The target was a DNA mimic protein DMP19 C-terminal domain-containing protein from Bacteroidota.

Target sequence: MTKIPILDTLLSSEDTNGSIIELDNFIGELCEYGDDISKLTDYQKSFYLNQNLEREINNGGFNQYFRNSSGDNAHETILSLKAIGADSTADILQKAINQFPNKNVPKDRDERTVIVEQIEETADEVWSDLDQKFHEYEDDLNTLNIEYVKKYKEFF

Starting minibinder sequence: PTLEELAKMTAKERTEYYMSLPVKDLEKMKKLAKQLFEKALEVPGEESKKFYQAASNLAIAYQEVAAELKK

Folding the sequences together gives this model.
Amino acid sequence: MTKIPILDTLLSSEDTNGSIIELDNFIGELCEYGDDISKLTDYQKSFYLNQNLEREINNGGFNQYFRNSSGDNAHETILSLKAIGADSTADILQKAINQFPNKNVPKDRDERTVIVEQIEETADEVWSDLDQKFHEYEDDLNTLNIEYVKKYKEFF
Amino acid sequence: PTLEELAKMTAKERTEYYMSLPVKDLEKMKKLAKQLFEKALEVPGEESKKFYQAASNLAIAYQEVAAELKK
Repeated sequence: MTKIPILDTLLSSEDTNGSIIELDNFIGELCEYGDDISKLTDYQKSFYLNQNLEREINNGGFNQYFRNSSGDNAHETILSLKAIGADSTADILQKAINQFPNKNVPKDRDERTVIVEQIEETADEVWSDLDQKFHEYEDDLNTLNIEYVKKYKEFF
Repeated sequence: PTLEELAKMTAKERTEYYMSLPVKDLEKMKKLAKQLFEKALEVPGEESKKFYQAASNLAIAYQEVAAELKK
């Protein structure tokens, strides 16, 4: 009951943006919009972690990303970006992570927020620059994500 | 607000509205998110992007409200 029942139809569409939106909604409902990603397969998780990064950066930048629950998975999202071939975006995220002491992003949101408040006076200048670089979309994230789904559709 | 009114808001305005909802309304937030996602699929081009942005902001807000309830 957790598989995507219209995946073949969705992937046959020429409308990549529509396919991303539909898949994002379906997987989001499976995992309570990120609250419980343990219900996802590893491949669904890679897709969703990448989408979460993008939506957070578009909403409020890296500062918001690290304060919000999406930031729990910052290190895992490096791997998820690389899995789809988004190497430039993974580099941007790694540079944002490097602002944390010991380059370690705590999984606990409250602990992470305390650290963000401690470092943000200097980190926000770096994060603002990385937000701008993210918005250049050197990696075409929608295409990379949908091609990843096509390649591994049996695991979605 | 209507789905169209939400789509016309800025991300900041939407976030403030979503975070103002009573925390017990998580099911209503999920219903609203579904409506916004569906609307994004029903309309063309730039209008679709606005509904998707509104849906995405709500997904973020939902996750943060759910995280607070677990404390």

All structures and outcomes were predicted rather than measured, and may not reflect real binding.

The predicted grip of the E68L variant on the target loosened. Glu68, in binder helix 4, had formed a salt bridge with target Arg109, which leucine only grazed. Binder Gln63 also lost its hydrogen bond to the backbone of target Gly34. The missing charge pair was the likely cause, and the starting design remained the baseline.

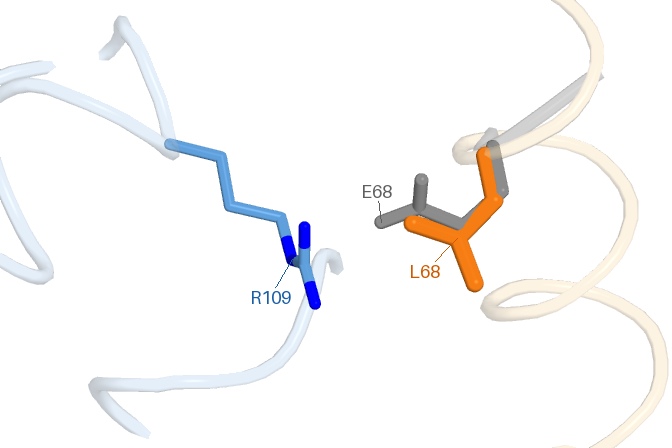
E68L beside target Arg109, with the old side chain in gray, the new one in orange and the target in blue. The close-ups each come from a single predicted structure, whose polar contacts are dashed; a bond that most other predictions lack is treated as absent in the text.

Within the binder, L41A/E64Q greatly decreased predicted affinity. Leu41 in helix 3 had rested against target Gly18, Ile21 and Glu22, whereas alanine reached only Glu22. Binder Glu64 in helix 4 had hydrogen-bonded to target Ser69 and paired with Arg109; glutamine lost the Ser69 bonds and held Arg109 through a hydrogen bond alone. Either the reduced packing or the lost charge could have been responsible, and neither edit was kept.

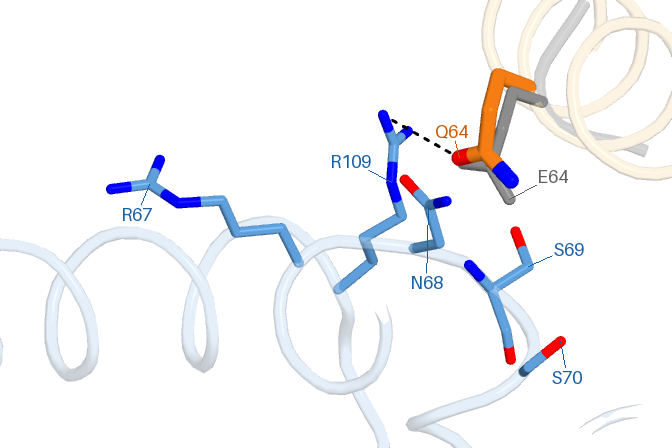
E64Q among target Asn68, Ser69, Ser70 and Arg109.

Relative to the baseline, A67H made the modelled interaction weaker. Ala67 in binder helix 4 had lain at the fringe of target Asp35, Ser69 and Arg109. Histidine pressed against Arg109, while binder Glu64 stopped packing against target Ser69. Added bulk may have disturbed this polar cluster, and alanine was retained.

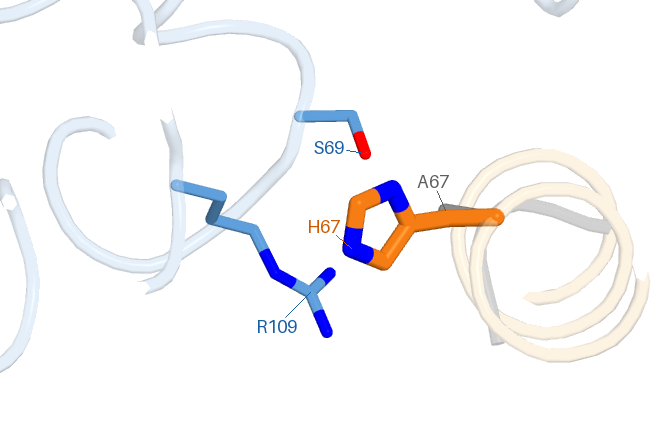
A67H near target Ser69 and Arg109.

A59E left the design an about equally good binder in the prediction. Glutamate at this helix 4 position kept alanine's contact with target Tyr33 and added a hydrogen bond to Tyr48 and a salt bridge to Arg55. However, it also lay near target Asp24, and binder Tyr62 exchanged target Glu32 for Asp35. Repulsion and rearrangement plausibly offset the new bonds, and the edit was not adopted.

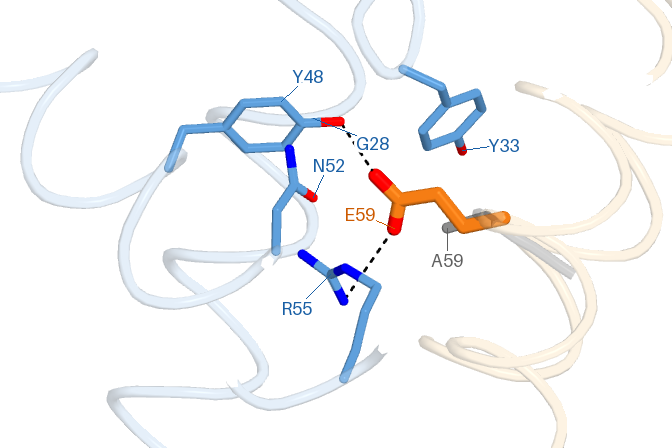
A59E among target Tyr33, Tyr48, Asn52 and Arg55.

T15W/E64S, when placed in the baseline, seemed highly unfavorable to predicted binding. Binder position 15, in helix 2, made only marginal contact as either threonine or tryptophan. Serine at binder position 64 hydrogen-bonded to target Asn68 but gave up Ser69 and Arg109. That loss was the likelier explanation, although the edits were not separated, and both were discarded.

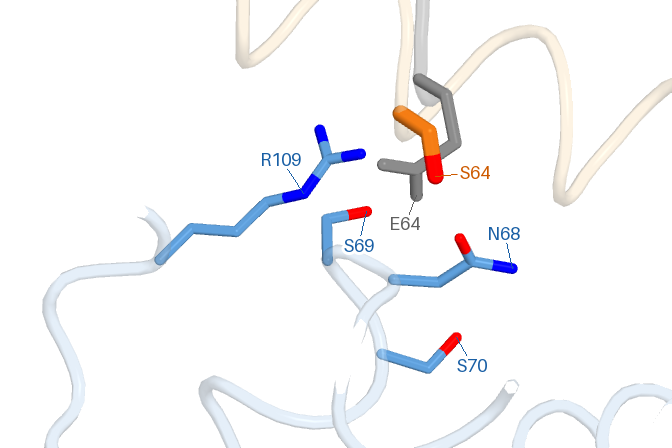
E64S among target Asn68, Ser69, Ser70 and Arg109.

The computed grip of the N57D variant tightened. Asn57 in binder helix 4 had scarcely reached target Asn59, whereas aspartate hydrogen-bonded to it. Binder Thr15 gained a bond to the same asparagine, and binder Gln63 gained one to target Ser70. A carboxylate is a strong acceptor for an amide's hydrogens, which probably secured this contact without adding bulk. The variant became the baseline.

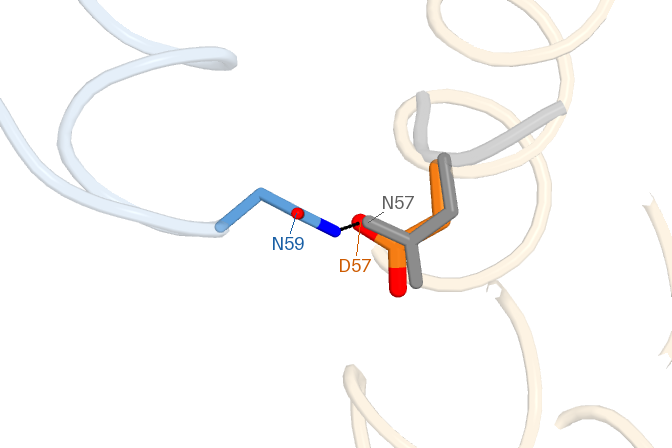
N57D beside target Asn59.

The A11L edit in binder helix 2 sharply decreased expected affinity. Alanine had only brushed target Asn59; leucine packed against it, and the hydrogen bond from binder Thr15 disappeared. The contacts of binder Gln63 also shifted. A large nonpolar group apparently crowded a site better served by polar partners, and the edit was dropped.

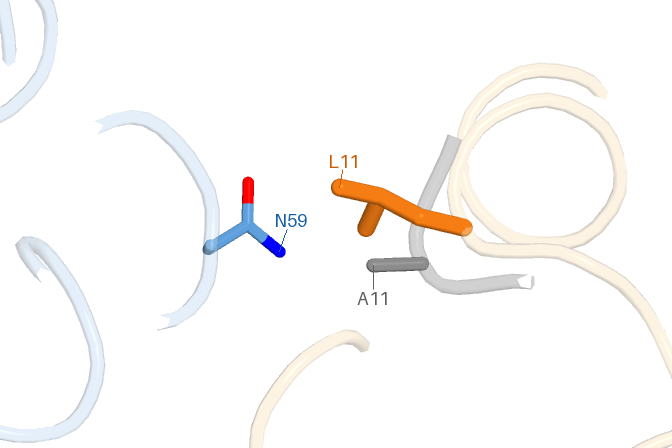
A11L beside target Asn59.

Compared with the baseline, K49S/A59V made the predicted interaction stronger. Both edits lay in binder helix 4, where position 49 had no stable target contact before or after. Val59 kept the contact with target Tyr33 and extended it to Arg55, while binder Phe37 gained target Asp24 and binder Ala33 lost target Tyr33. Valine may have filled space without bringing a charge near Asp24, but its contribution was not isolated. Both edits were carried forward.

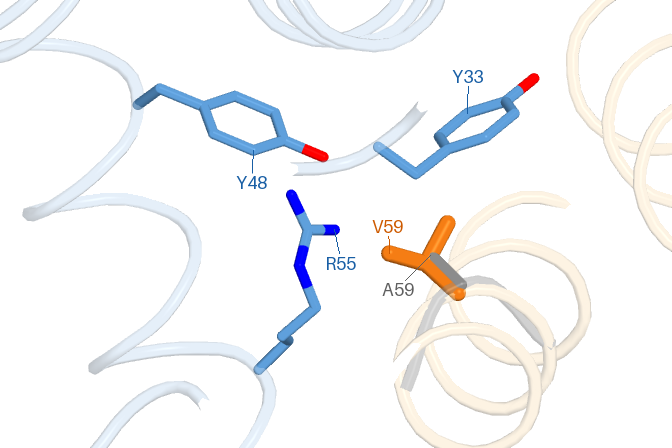
A59V among target Tyr33, Tyr48 and Arg55.

P22G left the binder about equally good by prediction. Neither proline nor glycine in this binder loop engaged the target. Elsewhere, binder Ala33 regained target Tyr33 and binder Tyr62 lost its hydrogen bond to target Asp35, with no evident net effect. The baseline was unchanged.

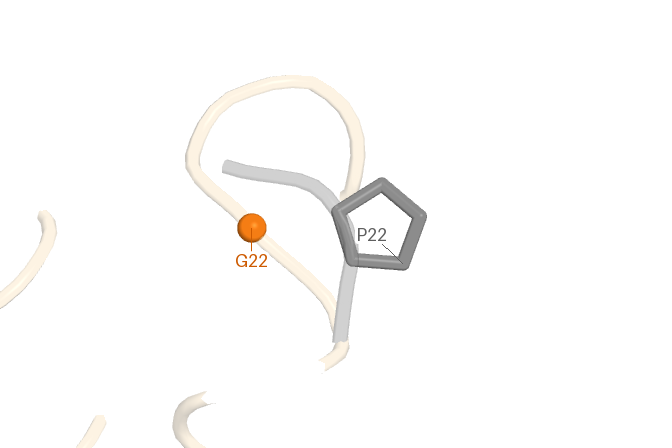
P22G, with no target residue close enough to be drawn.

In the baseline, Q53N/E64S/A67L appeared strongly unfavorable to modelled binding. All three edits lay in binder helix 4, where position 53 had little contact to lose. Ser64 again lacked the bonds to target Ser69 and Arg109. Binder Leu67 leaned on that arginine, whose salt bridge with binder Glu68 also vanished. Nonpolar contact was apparently a poor substitute for two acidic partners, and none of the edits was kept.

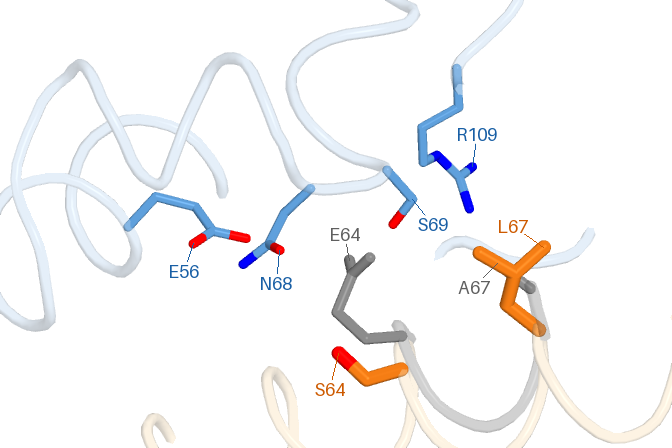
E64S and A67L among target Glu56, Asn68, Ser69 and Arg109.

The predicted grip of the I60W/A66H/A67W variant loosened greatly. The binder could not be placed reliably, so its new contacts were unknown. Ile60 in binder helix 4 had fitted against target Arg55, Glu56 and Asn59, while binder Ala66 and Ala67 had only skimmed the surface. Three large rings may have kept the helix from seating, and the variant was set aside.

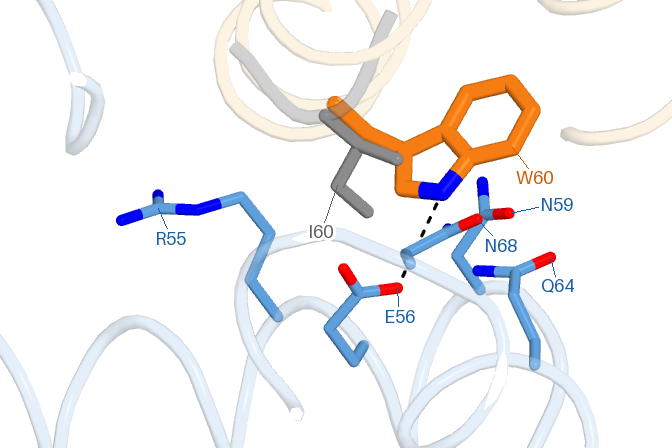
I60W with target Arg55, Glu56, Asn59, Gln64 and Asn68.

Within the binder, K12Q/V23A did not appreciably alter computed affinity. Position 12 in helix 2 and position 23 in a loop had no lasting target contact in either form, consistent with the neutral result. The baseline stood.

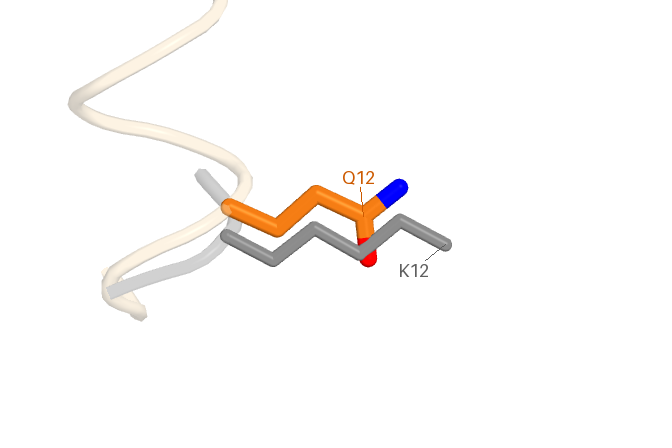
K12Q, with no target residue near enough to be shown.

Relative to the baseline, Y52E/K70I made the predicted interaction far weaker. Tyr52 in binder helix 4 had covered target Ile21 and Asp24 and hydrogen-bonded to Asp24 and Gln51; glutamate kept only the Ile21 contact. Isoleucine removed the salt bridge between binder Lys70 and target Asp35, and binder Ser56 lost its hydrogen bond to target Arg55. An acid probably could not replace the ring and hydroxyl on this acidic surface, although K70I may have contributed. Neither edit was retained.

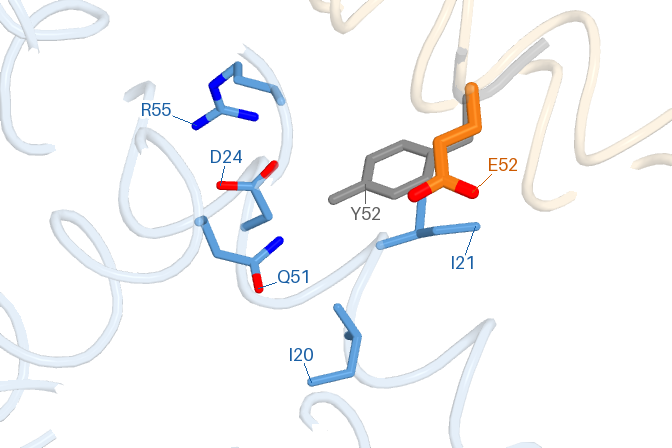
Y52E among target Ile21, Asp24, Gln51 and Arg55.

V23A alone left the design about as good a binder in the model. Shortening this binder loop residue neither made nor broke a target contact, and valine stayed.

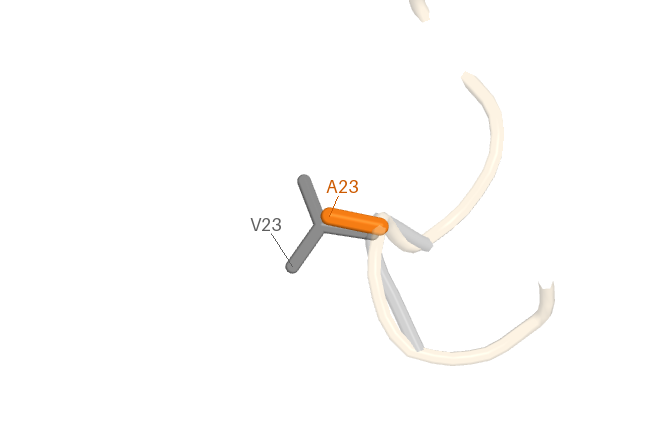
V23A, with no target residue close enough to appear.

S56D/V59E, when introduced into the baseline, seemed very unfavorable to predicted binding. No reliable binding arrangement emerged. In binder helix 4, Ser56 had hydrogen-bonded to target Arg55, and Val59 had lain against Tyr33 and Arg55. Glutamate at binder position 59 had been tolerated in the starting design, so the cause may have been Asp56 itself or the accumulation of acids at binder positions 56, 57 and 59 opposite an acidic target. Both edits were discarded.

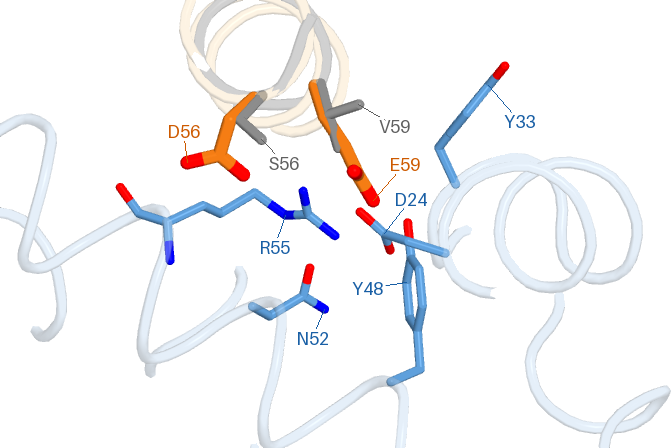
S56D/V59E laid onto the baseline's pose, with target Asp24, Tyr33, Tyr48, Asn52 and Arg55.

The modelled grip of the K12Q/P22G/L69A variant tightened. None of these binder positions, in helix 2, a loop and helix 4 respectively, held a stable target contact before or after, and binder Lys70 lost its salt bridge with target Asp35. The contacts therefore did not explain the gain. K12Q and P22G had appeared in neutral variants, but L69A was never tested alone. All three entered the baseline.

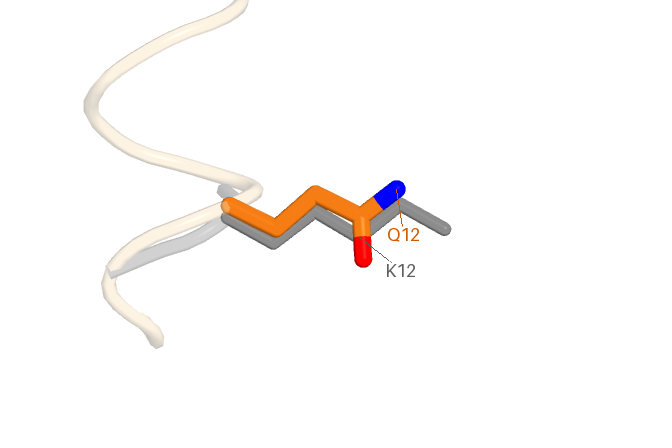
The binder's K12Q edit, with no target residue in drawing range.

Within the binder, T15R/A66G did not noticeably alter predicted affinity. Arginine in helix 2 kept threonine's hydrogen bond to target Asn59 and added bonds to that residue's backbone and to target Gln64. Glycine lost alanine's faint contact with target Asp35, and binder Gln63 lost its bonds to target Asn52 and Ser70. These losses, or glycine's low helix propensity, may have cancelled the gains, and the edits were not adopted.

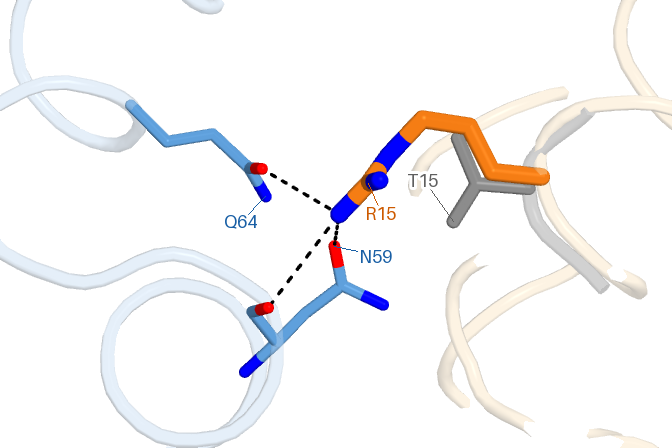
T15R beside target Asn59 and Gln64.

The best design carried K12Q/P22G/K49S/N57D/A59V/L69A and was predicted to bind far better than the start, with a confidently modelled interface.

Final sequence: PTLEELAKMTAQERTEYYMSLGVKDLEKMKKLAKQLFEKALEVPGEESSKFYQAASDLVIAYQEVAAEAKK

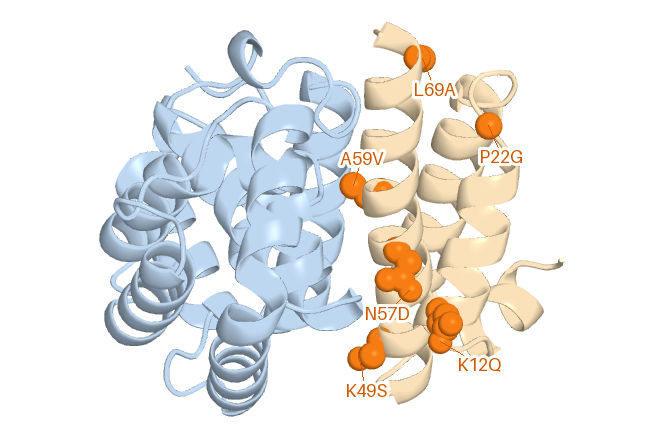
The final complex, with the target in pale blue, the binder in pale orange and side chains that differ from the start as orange spheres.

Overall, the predictions favored an interface carried by binder helix 4 and supported by helix 3. Acids at binder positions 64 and 68 suited target Arg109, with Glu64 also bonding to target Ser69; every variant that replaced Glu64 fared far worse, though always alongside other edits. Target Asn59 was well served by compact polar partners, binder Asp57 and Thr15. In the middle, the favored binder presented Ser56 and the moderately sized nonpolar Val59 and Ile60 around target Arg55, with Tyr62 and Gln63 engaging target Tyr33. Binder Tyr52, Phe37, Ala40 and Leu41 supplied aromatic and aliphatic cover for the target helix around Ile21 and Asp24. Binder Lys30, Lys34 and Lys71 paired with target Glu32, Glu29 and Asp110, respectively.

The predictions disfavored larger side chains at binder positions 11 and 67 and loss of the acid at 68. They also disfavored combinations that shortened Leu41, replaced Tyr52, put tryptophan at 60 or placed acids at both 56 and 59. Extra hydrogen bonds brought no predicted benefit in variants that also introduced charge repulsion or lost bonds elsewhere to a comparable degree.